Biochemist: The target is Crh, an HPr-like protein from Bacillaceae, and the binder is a nanobody.

Target sequence: MLIKRMKVQLSGGLLARHTALFVREACSFQSDIFLSKDGKCVNGKSIMKVMALAVKKGDEITLLTNGADEHVAARTLEEFLLTKHR

Starting nanobody: QVQLQESGGGLVQAGGSLRLSCTTSGFISGPTLDSWFRQAPGEEREFVGAITSSGDYIDYADSVKGRFTISRDNAKNTFYLQMNSLKTEDTAVYYCAKVVLRFYSGGGEADVYWGQGTQVTVSS

The predicted pose of the binder on its target:
């Protein structure tokens, strides 16, 4: 299991279109994916739960990955969240 | 039913130390992320630190790094926050939280449990 705490740099955060793109990327991995913000933790493969987390640029979040491809999943999803424009 | 009980809060002078405890009752299966948060009056709740049930991952907020230490005692189902070199800005209600992770093929589930909070007051 990998855990990465980061400050979101993605413009617009994970609202609307970015949530759909993030969840599609997360679903491409075998690993379980969790996002945590302010003590709430949700399945990162659930578009409704990720949208409800209301992740914004500048938020501190924790990404958790667990499975055979956890390293690639963590790197890819961290890059997604730290990229200013998509 | 999983329940968390905090203890060890109180009044201390600046420069002093306190140790908070969070004891879990009820059955837990699988990995957890055990965390401390704090909330000062009129402020939003702030992350303090976290540790995994395995102990392989430990993280702290920058404001407490080097002064606070998280540890676990699995035999007692308890995790701790050792707070050293306390400052007046550390005054807050401290909450423990436990994220219980369940891994499933094609997804996962997370359940979050909170303690009731314990007051820490640091006087000058």
């Amino acid at each position: 299991m990998l855990i990465k705490r980061m400050k979101v740099q993605l413009s617009g955060g994970l609202l609307a279109r970015h949530t759909a793109l993030f969840v599609r990327e997360a679903c491409s991995f075998q690993s379980d994916i969790f996002l945590s913000k302010d003590g709430k933790c949700v399945n990162g493969k659930s578009i409704m739960k990720v949208m409800a987390l209301a992740v914004k640029k500048g938020d501190e979040i924790t990404l958790l990955t667990n499975g055979a491809d956890e390293h690639v999943a963590a790197r890819t999803l961290e890059e997604f969240l730290l990229t200013k424009h998509r | 039913q999983v329940q968390l009980q905090e203890s060890g809060g109180g009044l201390v002078q600046a420069g002093g130390s306190l140790r908070l405890s969070c004891t879990t009752s009820g059955f837990i299966s699988g990995p957890t992320l055990d965390s401390w948060f704090r909330q000062a009056p009129g402020e939003e709740r702030e992350f303090v630190g976290a540790i995994t049930s395995s102990g392989d991952y430990i993280d702290y907020a920058d404001s407490v790094k080097g002064r606070f230490t998280i540890s676990r005692d699995n035999a007692k189902n308890t995790f701790y926050l050792q707070m050293n070199s306390l400052k007046t800005e550390d005054t807050a209600v401290y909450y423990c939280a436990k994220v219980v992770l369940r891994f499933y093929s094609g997804g996962g589930e997370a359940d979050v449990y909170w303690g009731q909070g314990t007051q820490v007051t640091v006087s000058s």

What is the site like?

Structural biologist: It is mostly a face of beta strands and adjoining loops, mixing nonpolar side chains such as Ile3, Phe34 and Cys41 with charged ones such as Arg5 and Asp32. Every structure and binding outcome here is computed, and none is measured. Numbering runs sequentially along each chain, without an antibody scheme.

Biochemist: Each step is compared with the current lead, initially the starting nanobody. What's the verdict on changing its phenylalanine 103 to serine?

Structural biologist: Unfavourable, with weaker predicted binding. Phe103, in the CDR3 loop, rests against the target's Met1, Asp32, Phe34 and Asn66. Small, polar serine probably cannot cover that patch, and the variant has no reliable placement.

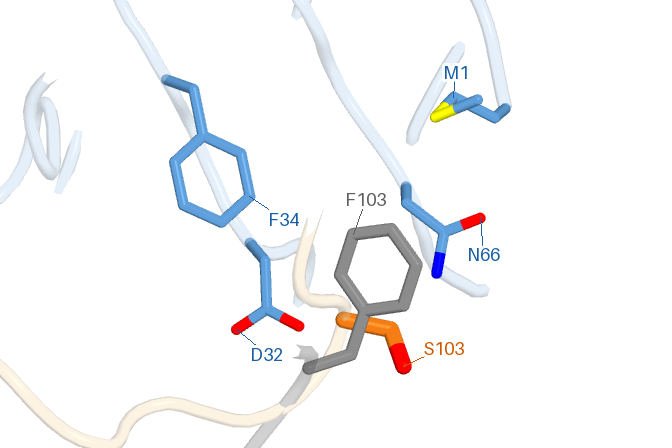
Phenylalanine 103 to serine, overlaid on the earlier design's pose, with the old side chain gray, the new one orange, and target Met1, Asp32, Phe34 and Asn66 blue. The close-ups each come from a single predicted structure, whose polar contacts are dashed; the discussion ignores those that don't recur across predictions.

Biochemist: What verdict would you give glutamate 109 to aspartate?

Structural biologist: Neutral; predicted binding is about flat. Either acid at this CDR3 position only grazes the target's Phe34, so shortening the side chain while keeping its charge seems to matter little. The current lead keeps glutamate.

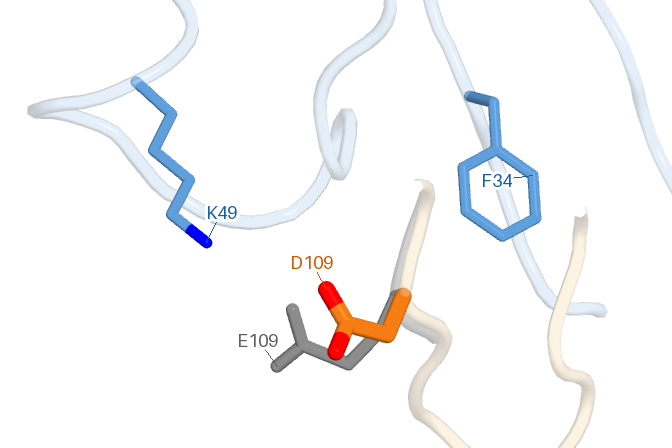
Glutamate 109 to aspartate, with target Phe34 and Lys49.

Biochemist: Estimate whether glycine 108 to threonine improves, impairs or maintains binding.

Structural biologist: It likely impairs it severely. Gly108 in CDR3 lightly brushes the target's Asp32, Phe34 and Asn43. With threonine the complex becomes uncertain, perhaps because a branched side chain crowds this close approach.

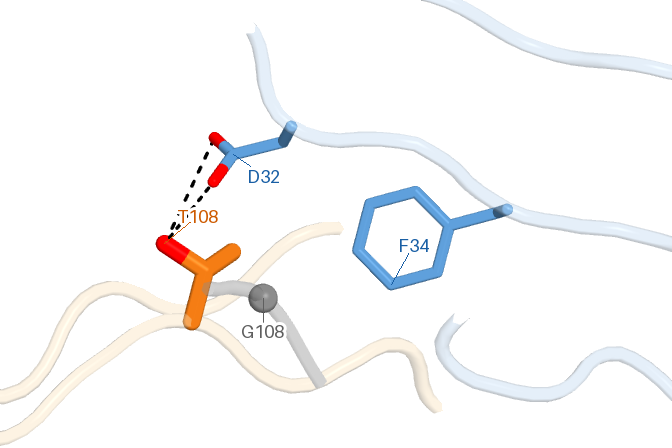
Glycine 108 to threonine, with target Asp32 and Phe34.

Biochemist: Does glycine 108 to glutamate make a weaker or stronger partner?

Structural biologist: Much weaker, the prediction suggests, with no dependable arrangement on Crh. Glutamate adds bulk and a negative charge near the target's Asp32, though neutral threonine's result suggests that charge is not the whole explanation.

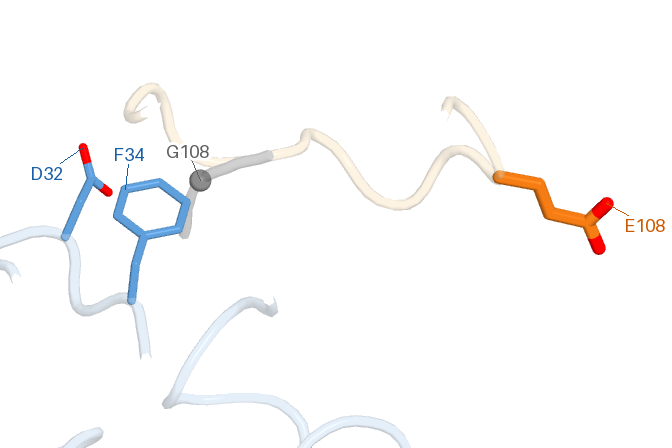
Glycine 108 to glutamate, overlaid on the earlier pose, with target Asp32 and Phe34.

Biochemist: What's the verdict on phenylalanine 103 to histidine?

Structural biologist: Unfavourable: modelled binding weakens, and the nanobody's position is unsettled. Histidine keeps a ring but is smaller and more polar. Together with serine, it suggests that the patch around the target's Met1 and Phe34 prefers a broad nonpolar partner.

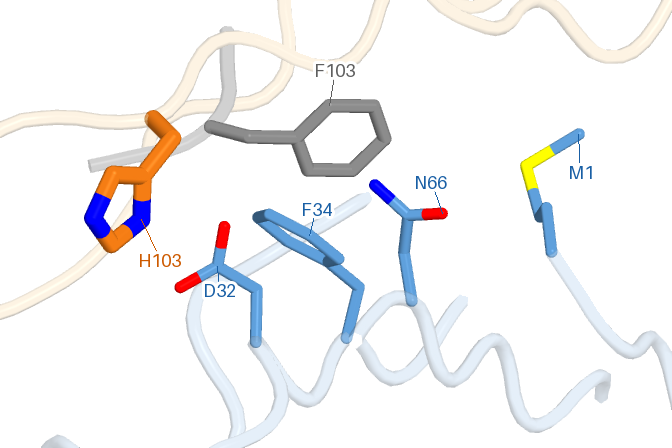
Phenylalanine 103 to histidine, with target Met1, Asp32, Phe34 and Asn66.

Biochemist: How would you judge glutamate 109 to methionine?

Structural biologist: Unfavourable; computed binding goes far down, leaving no trustworthy geometry. Glutamate's faint contact with the target's Phe34 doesn't explain that. Since aspartate is tolerated, the negative charge may matter, possibly by attracting the target's nearby Lys49.

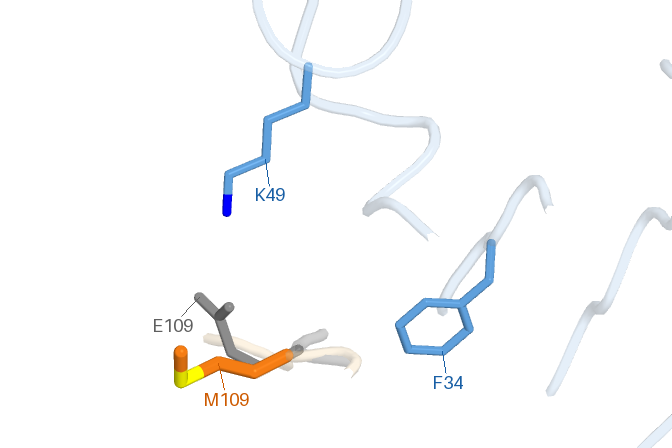
Glutamate 109 to methionine, overlaid on the earlier pose, with target Phe34 and Lys49.

Biochemist: Would you expect valine 99 to tryptophan to improve, impair or maintain binding?

Structural biologist: I'd expect it to impair binding greatly. Val99 in CDR3 sits against the target's Cys41. Tryptophan's double ring may be too large for that space, although the variant's placement is too doubtful to show how.

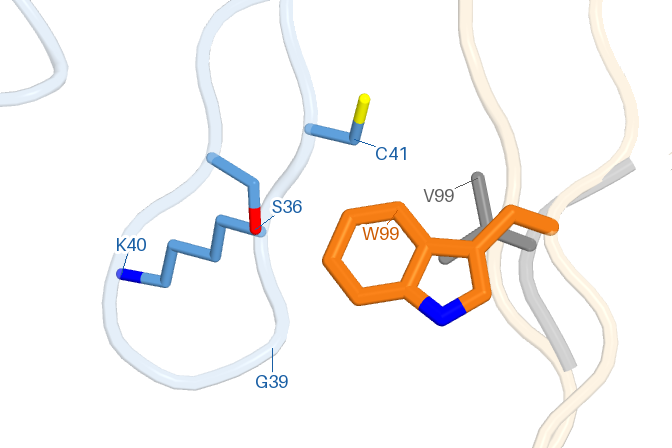
Valine 99 to tryptophan, with target Ser36, Gly39, Lys40 and Cys41.

Biochemist: Is the glycine 108 to alanine variant a weaker or stronger partner?

Structural biologist: Far weaker in the prediction, and it finds no clear seat on Crh. Even a methyl group is costly here. The loop probably needs glycine's tiny size, or its unusual backbone angles, to pass the target's Asp32 and Phe34.

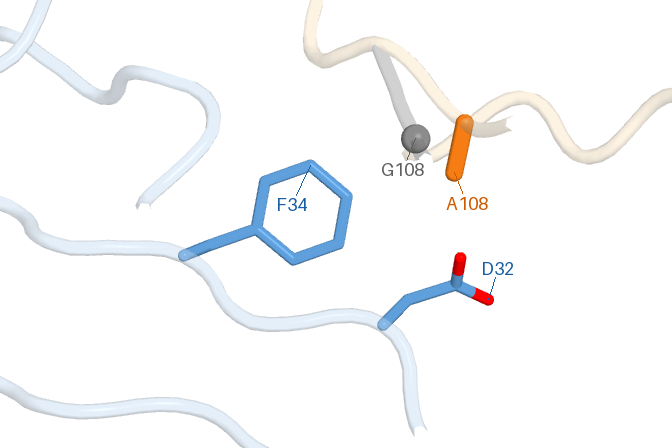
Glycine 108 to alanine, with target Asp32 and Phe34.

Biochemist: What's the verdict on leucine 101 to aspartate?

Structural biologist: Strongly unfavourable, with much weaker predicted binding and an ill-defined complex. Leu101 in CDR3 lies against the target's Met1 and Phe34. Burying a carboxylate there would presumably strip away its water without supplying a polar partner.

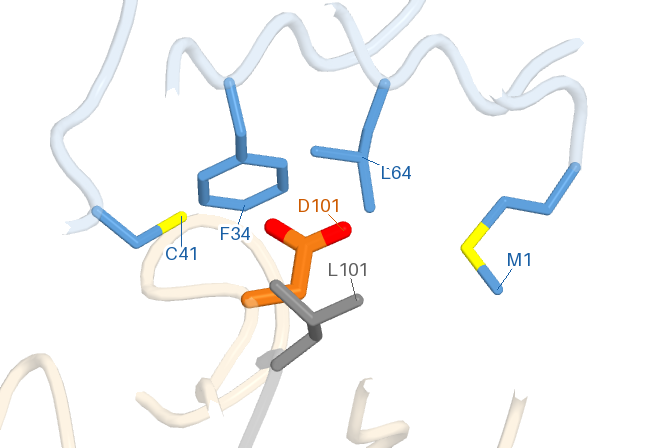
Leucine 101 to aspartate, overlaid on the earlier pose, with target Met1, Phe34, Cys41 and Leu64.

Biochemist: What verdict would you give tyrosine 57 to leucine?

Structural biologist: Unfavourable; modelled binding drops sharply. Tyr57 in CDR2 leans on the target's Ile3, whereas the leucine variant cannot be placed with confidence. Leucine is hydrophobic, so the missing feature may be the flat aromatic surface.

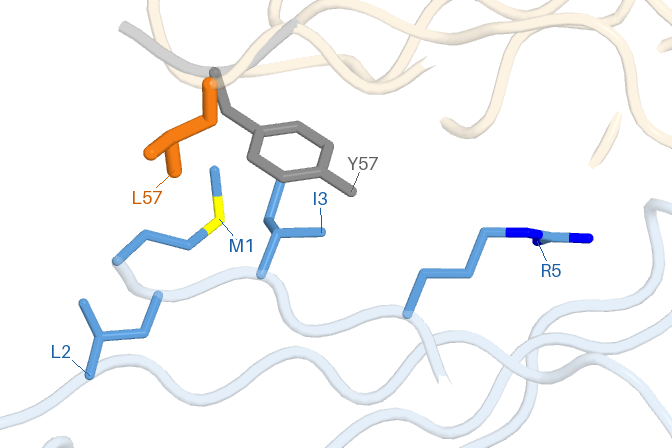
Tyrosine 57 to leucine, with target Met1, Leu2, Ile3 and Arg5.

Biochemist: Estimate the effect of tyrosine 104 to glycine.

Structural biologist: It likely improves binding greatly, and this variant becomes the current lead. Either residue at this CDR3 position hydrogen-bonds to the target's Asp32 through its backbone, so that contact needs no ring. The nanobody's Gly106 also gains a backbone hydrogen bond to the target's Asn43, suggesting that glycine lets the loop settle more comfortably.

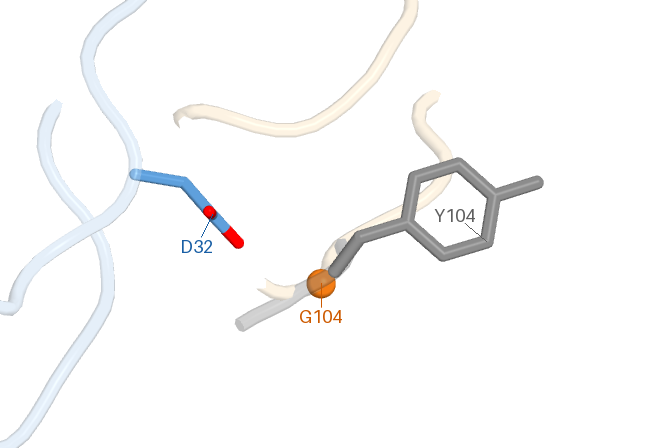
Tyrosine 104 to glycine, with target Asp32.

Biochemist: With Gly104 in place, does valine 99 to tryptophan make a weaker or stronger partner?

Structural biologist: Much weaker, as modelled. Tryptophan keeps valine's contact with the target's Cys41 and reaches Ser36 and Thr62 too, but the nanobody's framework Arg45 loses its hydrogen bond to the backbone of target Asp38. The extra bulk seems to add local contact at the expense of the wider fit.

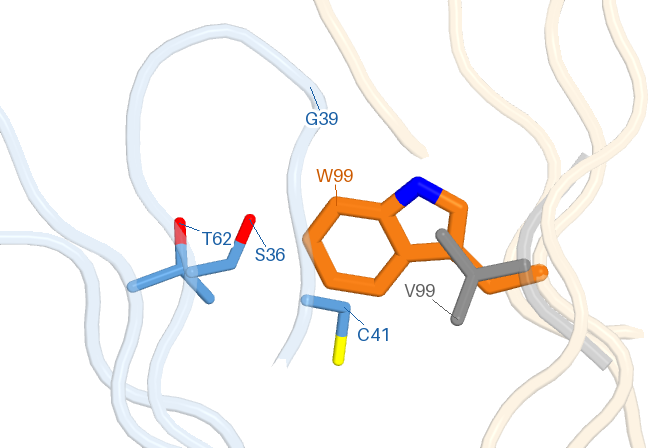
Valine 99 to tryptophan, with target Ser36, Gly39, Cys41 and Thr62.

Biochemist: What's the verdict on phenylalanine 103 to methionine?

Structural biologist: Unfavourable, with weaker computed binding. Methionine meets the same target residues, but backbone hydrogen bonds disappear from nanobody Tyr60 to target Arg5 and from nanobody Gly106 to target Asn43. A rigid nonpolar ring may steady the interface better than a flexible chain.

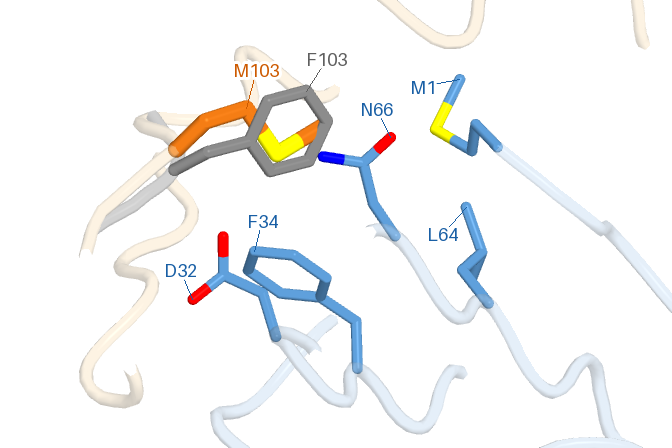
Phenylalanine 103 to methionine, with target Met1, Asp32, Phe34, Leu64 and Asn66.

Biochemist: How would you judge aspartate 59 to glutamine?

Structural biologist: Unfavourable; predicted binding falls steeply, and no convincing complex emerges. Asp59 in CDR2 forms a salt bridge with the target's Arg5. Glutamine is both uncharged and longer, and either difference could matter.

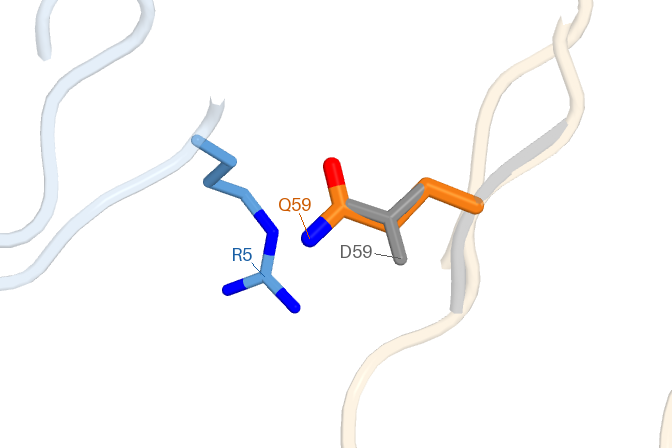
Aspartate 59 to glutamine, overlaid on the earlier pose, with target Arg5.

Biochemist: Would aspartate 59 to glutamate improve, impair or maintain binding?

Structural biologist: It is expected to impair it severely, again leaving the orientation uncertain. Glutamate retains the charge that pairs with the target's Arg5, so charge alone seems insufficient. Both substitutions add a methylene group, which points to a preference for aspartate's shorter reach.

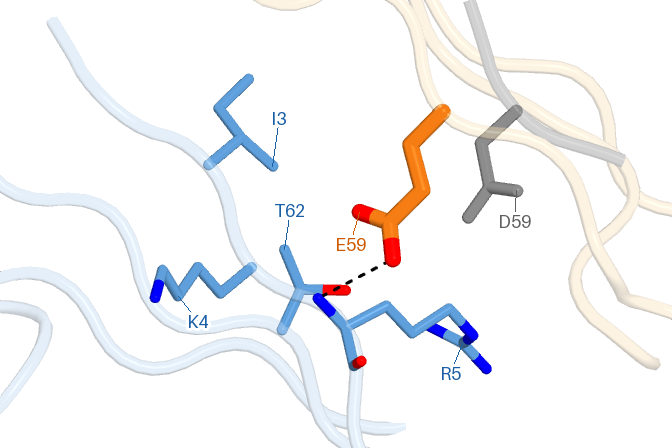
Aspartate 59 to glutamate, with target Ile3, Lys4, Arg5 and Thr62.

Biochemist: Is the tyrosine 57 to tryptophan variant a weaker or stronger partner?

Structural biologist: Stronger, by prediction, so Trp57 joins Gly104 in the current lead. The larger ring still lies on the target's Ile3 and may cover it better. Meanwhile the backbone of nanobody Gly106 trades its hydrogen bond to the target's Asn43 for bonds to Asp32 and the Gln30 backbone, so some benefit may be indirect.

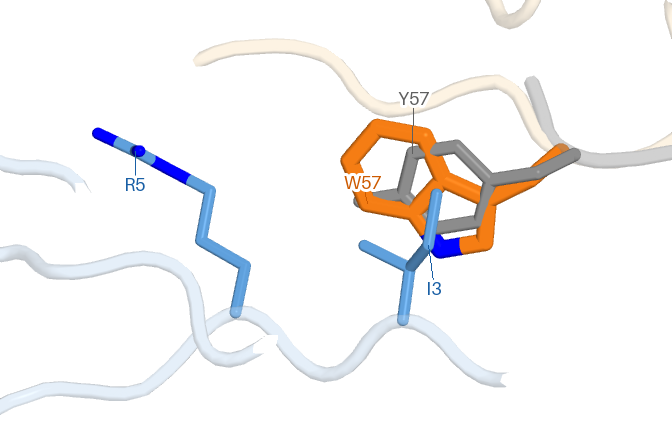
Tyrosine 57 to tryptophan, with target Ile3 and Arg5.

Biochemist: What's the verdict on tryptophan 57 to leucine?

Structural biologist: Unfavourable, with far weaker modelled binding. Leucine makes no lasting contact with Ile3 or any other target residue. Nanobody Phe103 also loses target Met1, and nanobody Gly106 loses its bonds to target Gln30 and Asp32. An aromatic residue here apparently helps keep CDR3 seated.

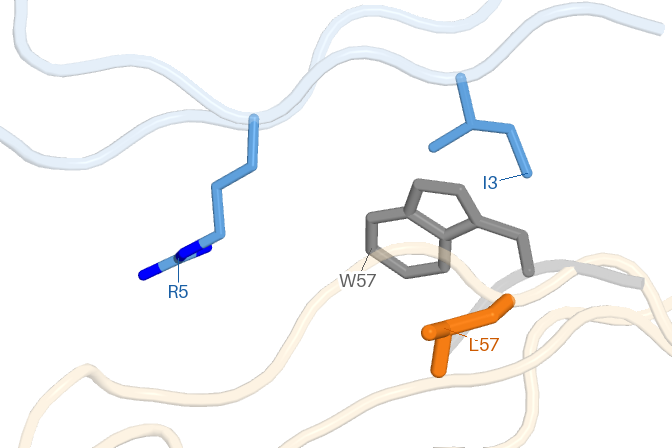
Tryptophan 57 to leucine, with target Ile3 and Arg5.

Biochemist: What verdict would you give valine 112 to asparagine?

Structural biologist: Favourable; predicted binding goes up, and the current lead takes on Asn112. Valine at this CDR3 position only skims the target's Gly39, Lys40 and Cys41. Asparagine nestles against Lys40 and Cys41 and hydrogen-bonds to the Cys41 backbone, which valine's side chain cannot do. Nanobody Gly108 gains a backbone bond to target Asn43, and framework Trp114 reaches target Asp38, although the salt bridge from nanobody Asp59 to target Arg5 is lost.

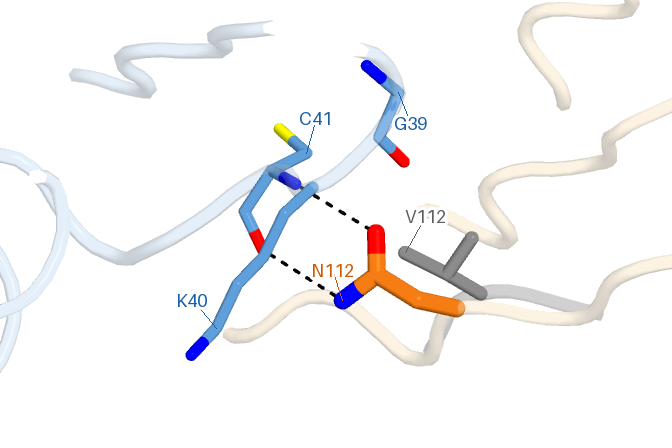
Valine 112 to asparagine, with target Gly39, Lys40 and Cys41.

Biochemist: Estimate the effect of leucine 101 to isoleucine.

Structural biologist: It likely impairs binding, so leucine stays. Both isomers press against the target's Phe34, and the contacts don't explain the difference. Branching nearer the backbone may suit the loop less well.

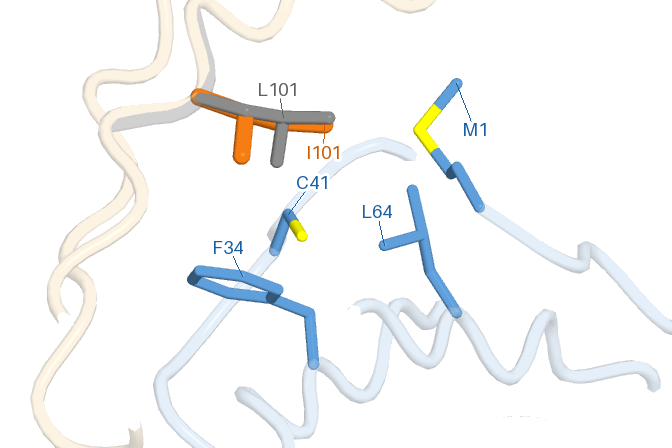
Leucine 101 to isoleucine, with target Met1, Phe34, Cys41 and Leu64.

Biochemist: Which design ranks highest overall?

Structural biologist: The one combining tyrosine 104 to glycine, tyrosine 57 to tryptophan and valine 112 to asparagine. It is predicted to bind far better than the start, with a confidently modelled interface.

Its sequence is: QVQLQESGGGLVQAGGSLRLSCTTSGFISGPTLDSWFRQAPGEEREFVGAITSSGDWIDYADSVKGRFTISRDNAKNTFYLQMNSLKTEDTAVYYCAKVVLRFGSGGGEADNYWGQGTQVTVSS

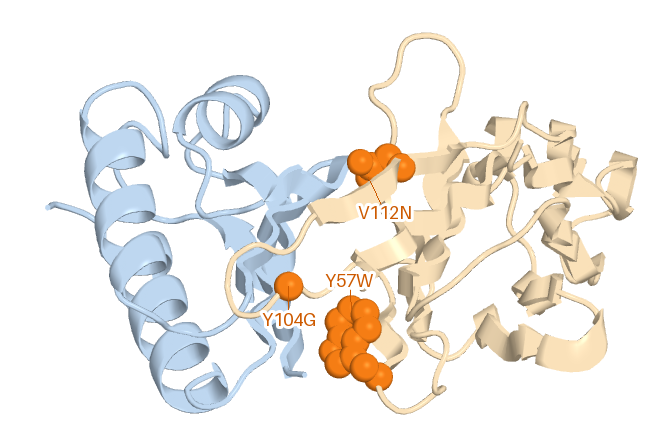
The whole final complex, with Crh pale blue, the nanobody pale orange and the substitutions at positions 57, 104 and 112 as orange spheres.

Biochemist: So what does this target want from a binder?

Structural biologist: The predictions favour well-fitted nonpolar cover for its strands: the binder's Phe103 over target Met1 and Phe34, with Leu101 also on Phe34, compact Val99 on Cys41, and an aromatic at 57, preferably tryptophan, on Ile3. The binder's Phe37, Phe47, Ala110 and Trp114 add packing, though no step varies them.

They also favour a glycine-rich CDR3, including Gly104 and Gly108, whose backbone hydrogen-bonds around the target's Asp32. Asparagine at 112 suits the target's Cys41 backbone, and position 109 prefers an acid, with glutamate pairing with target Lys49 in the top design. Aspartate outranks both longer replacements at 59, even though its salt bridge does not persist.

The predictions argue against adding a side chain at 108, great bulk at 99, polar or flexible replacements at 103, aspartate or isoleucine at 101, leucine at 57, and losing the acid at 109.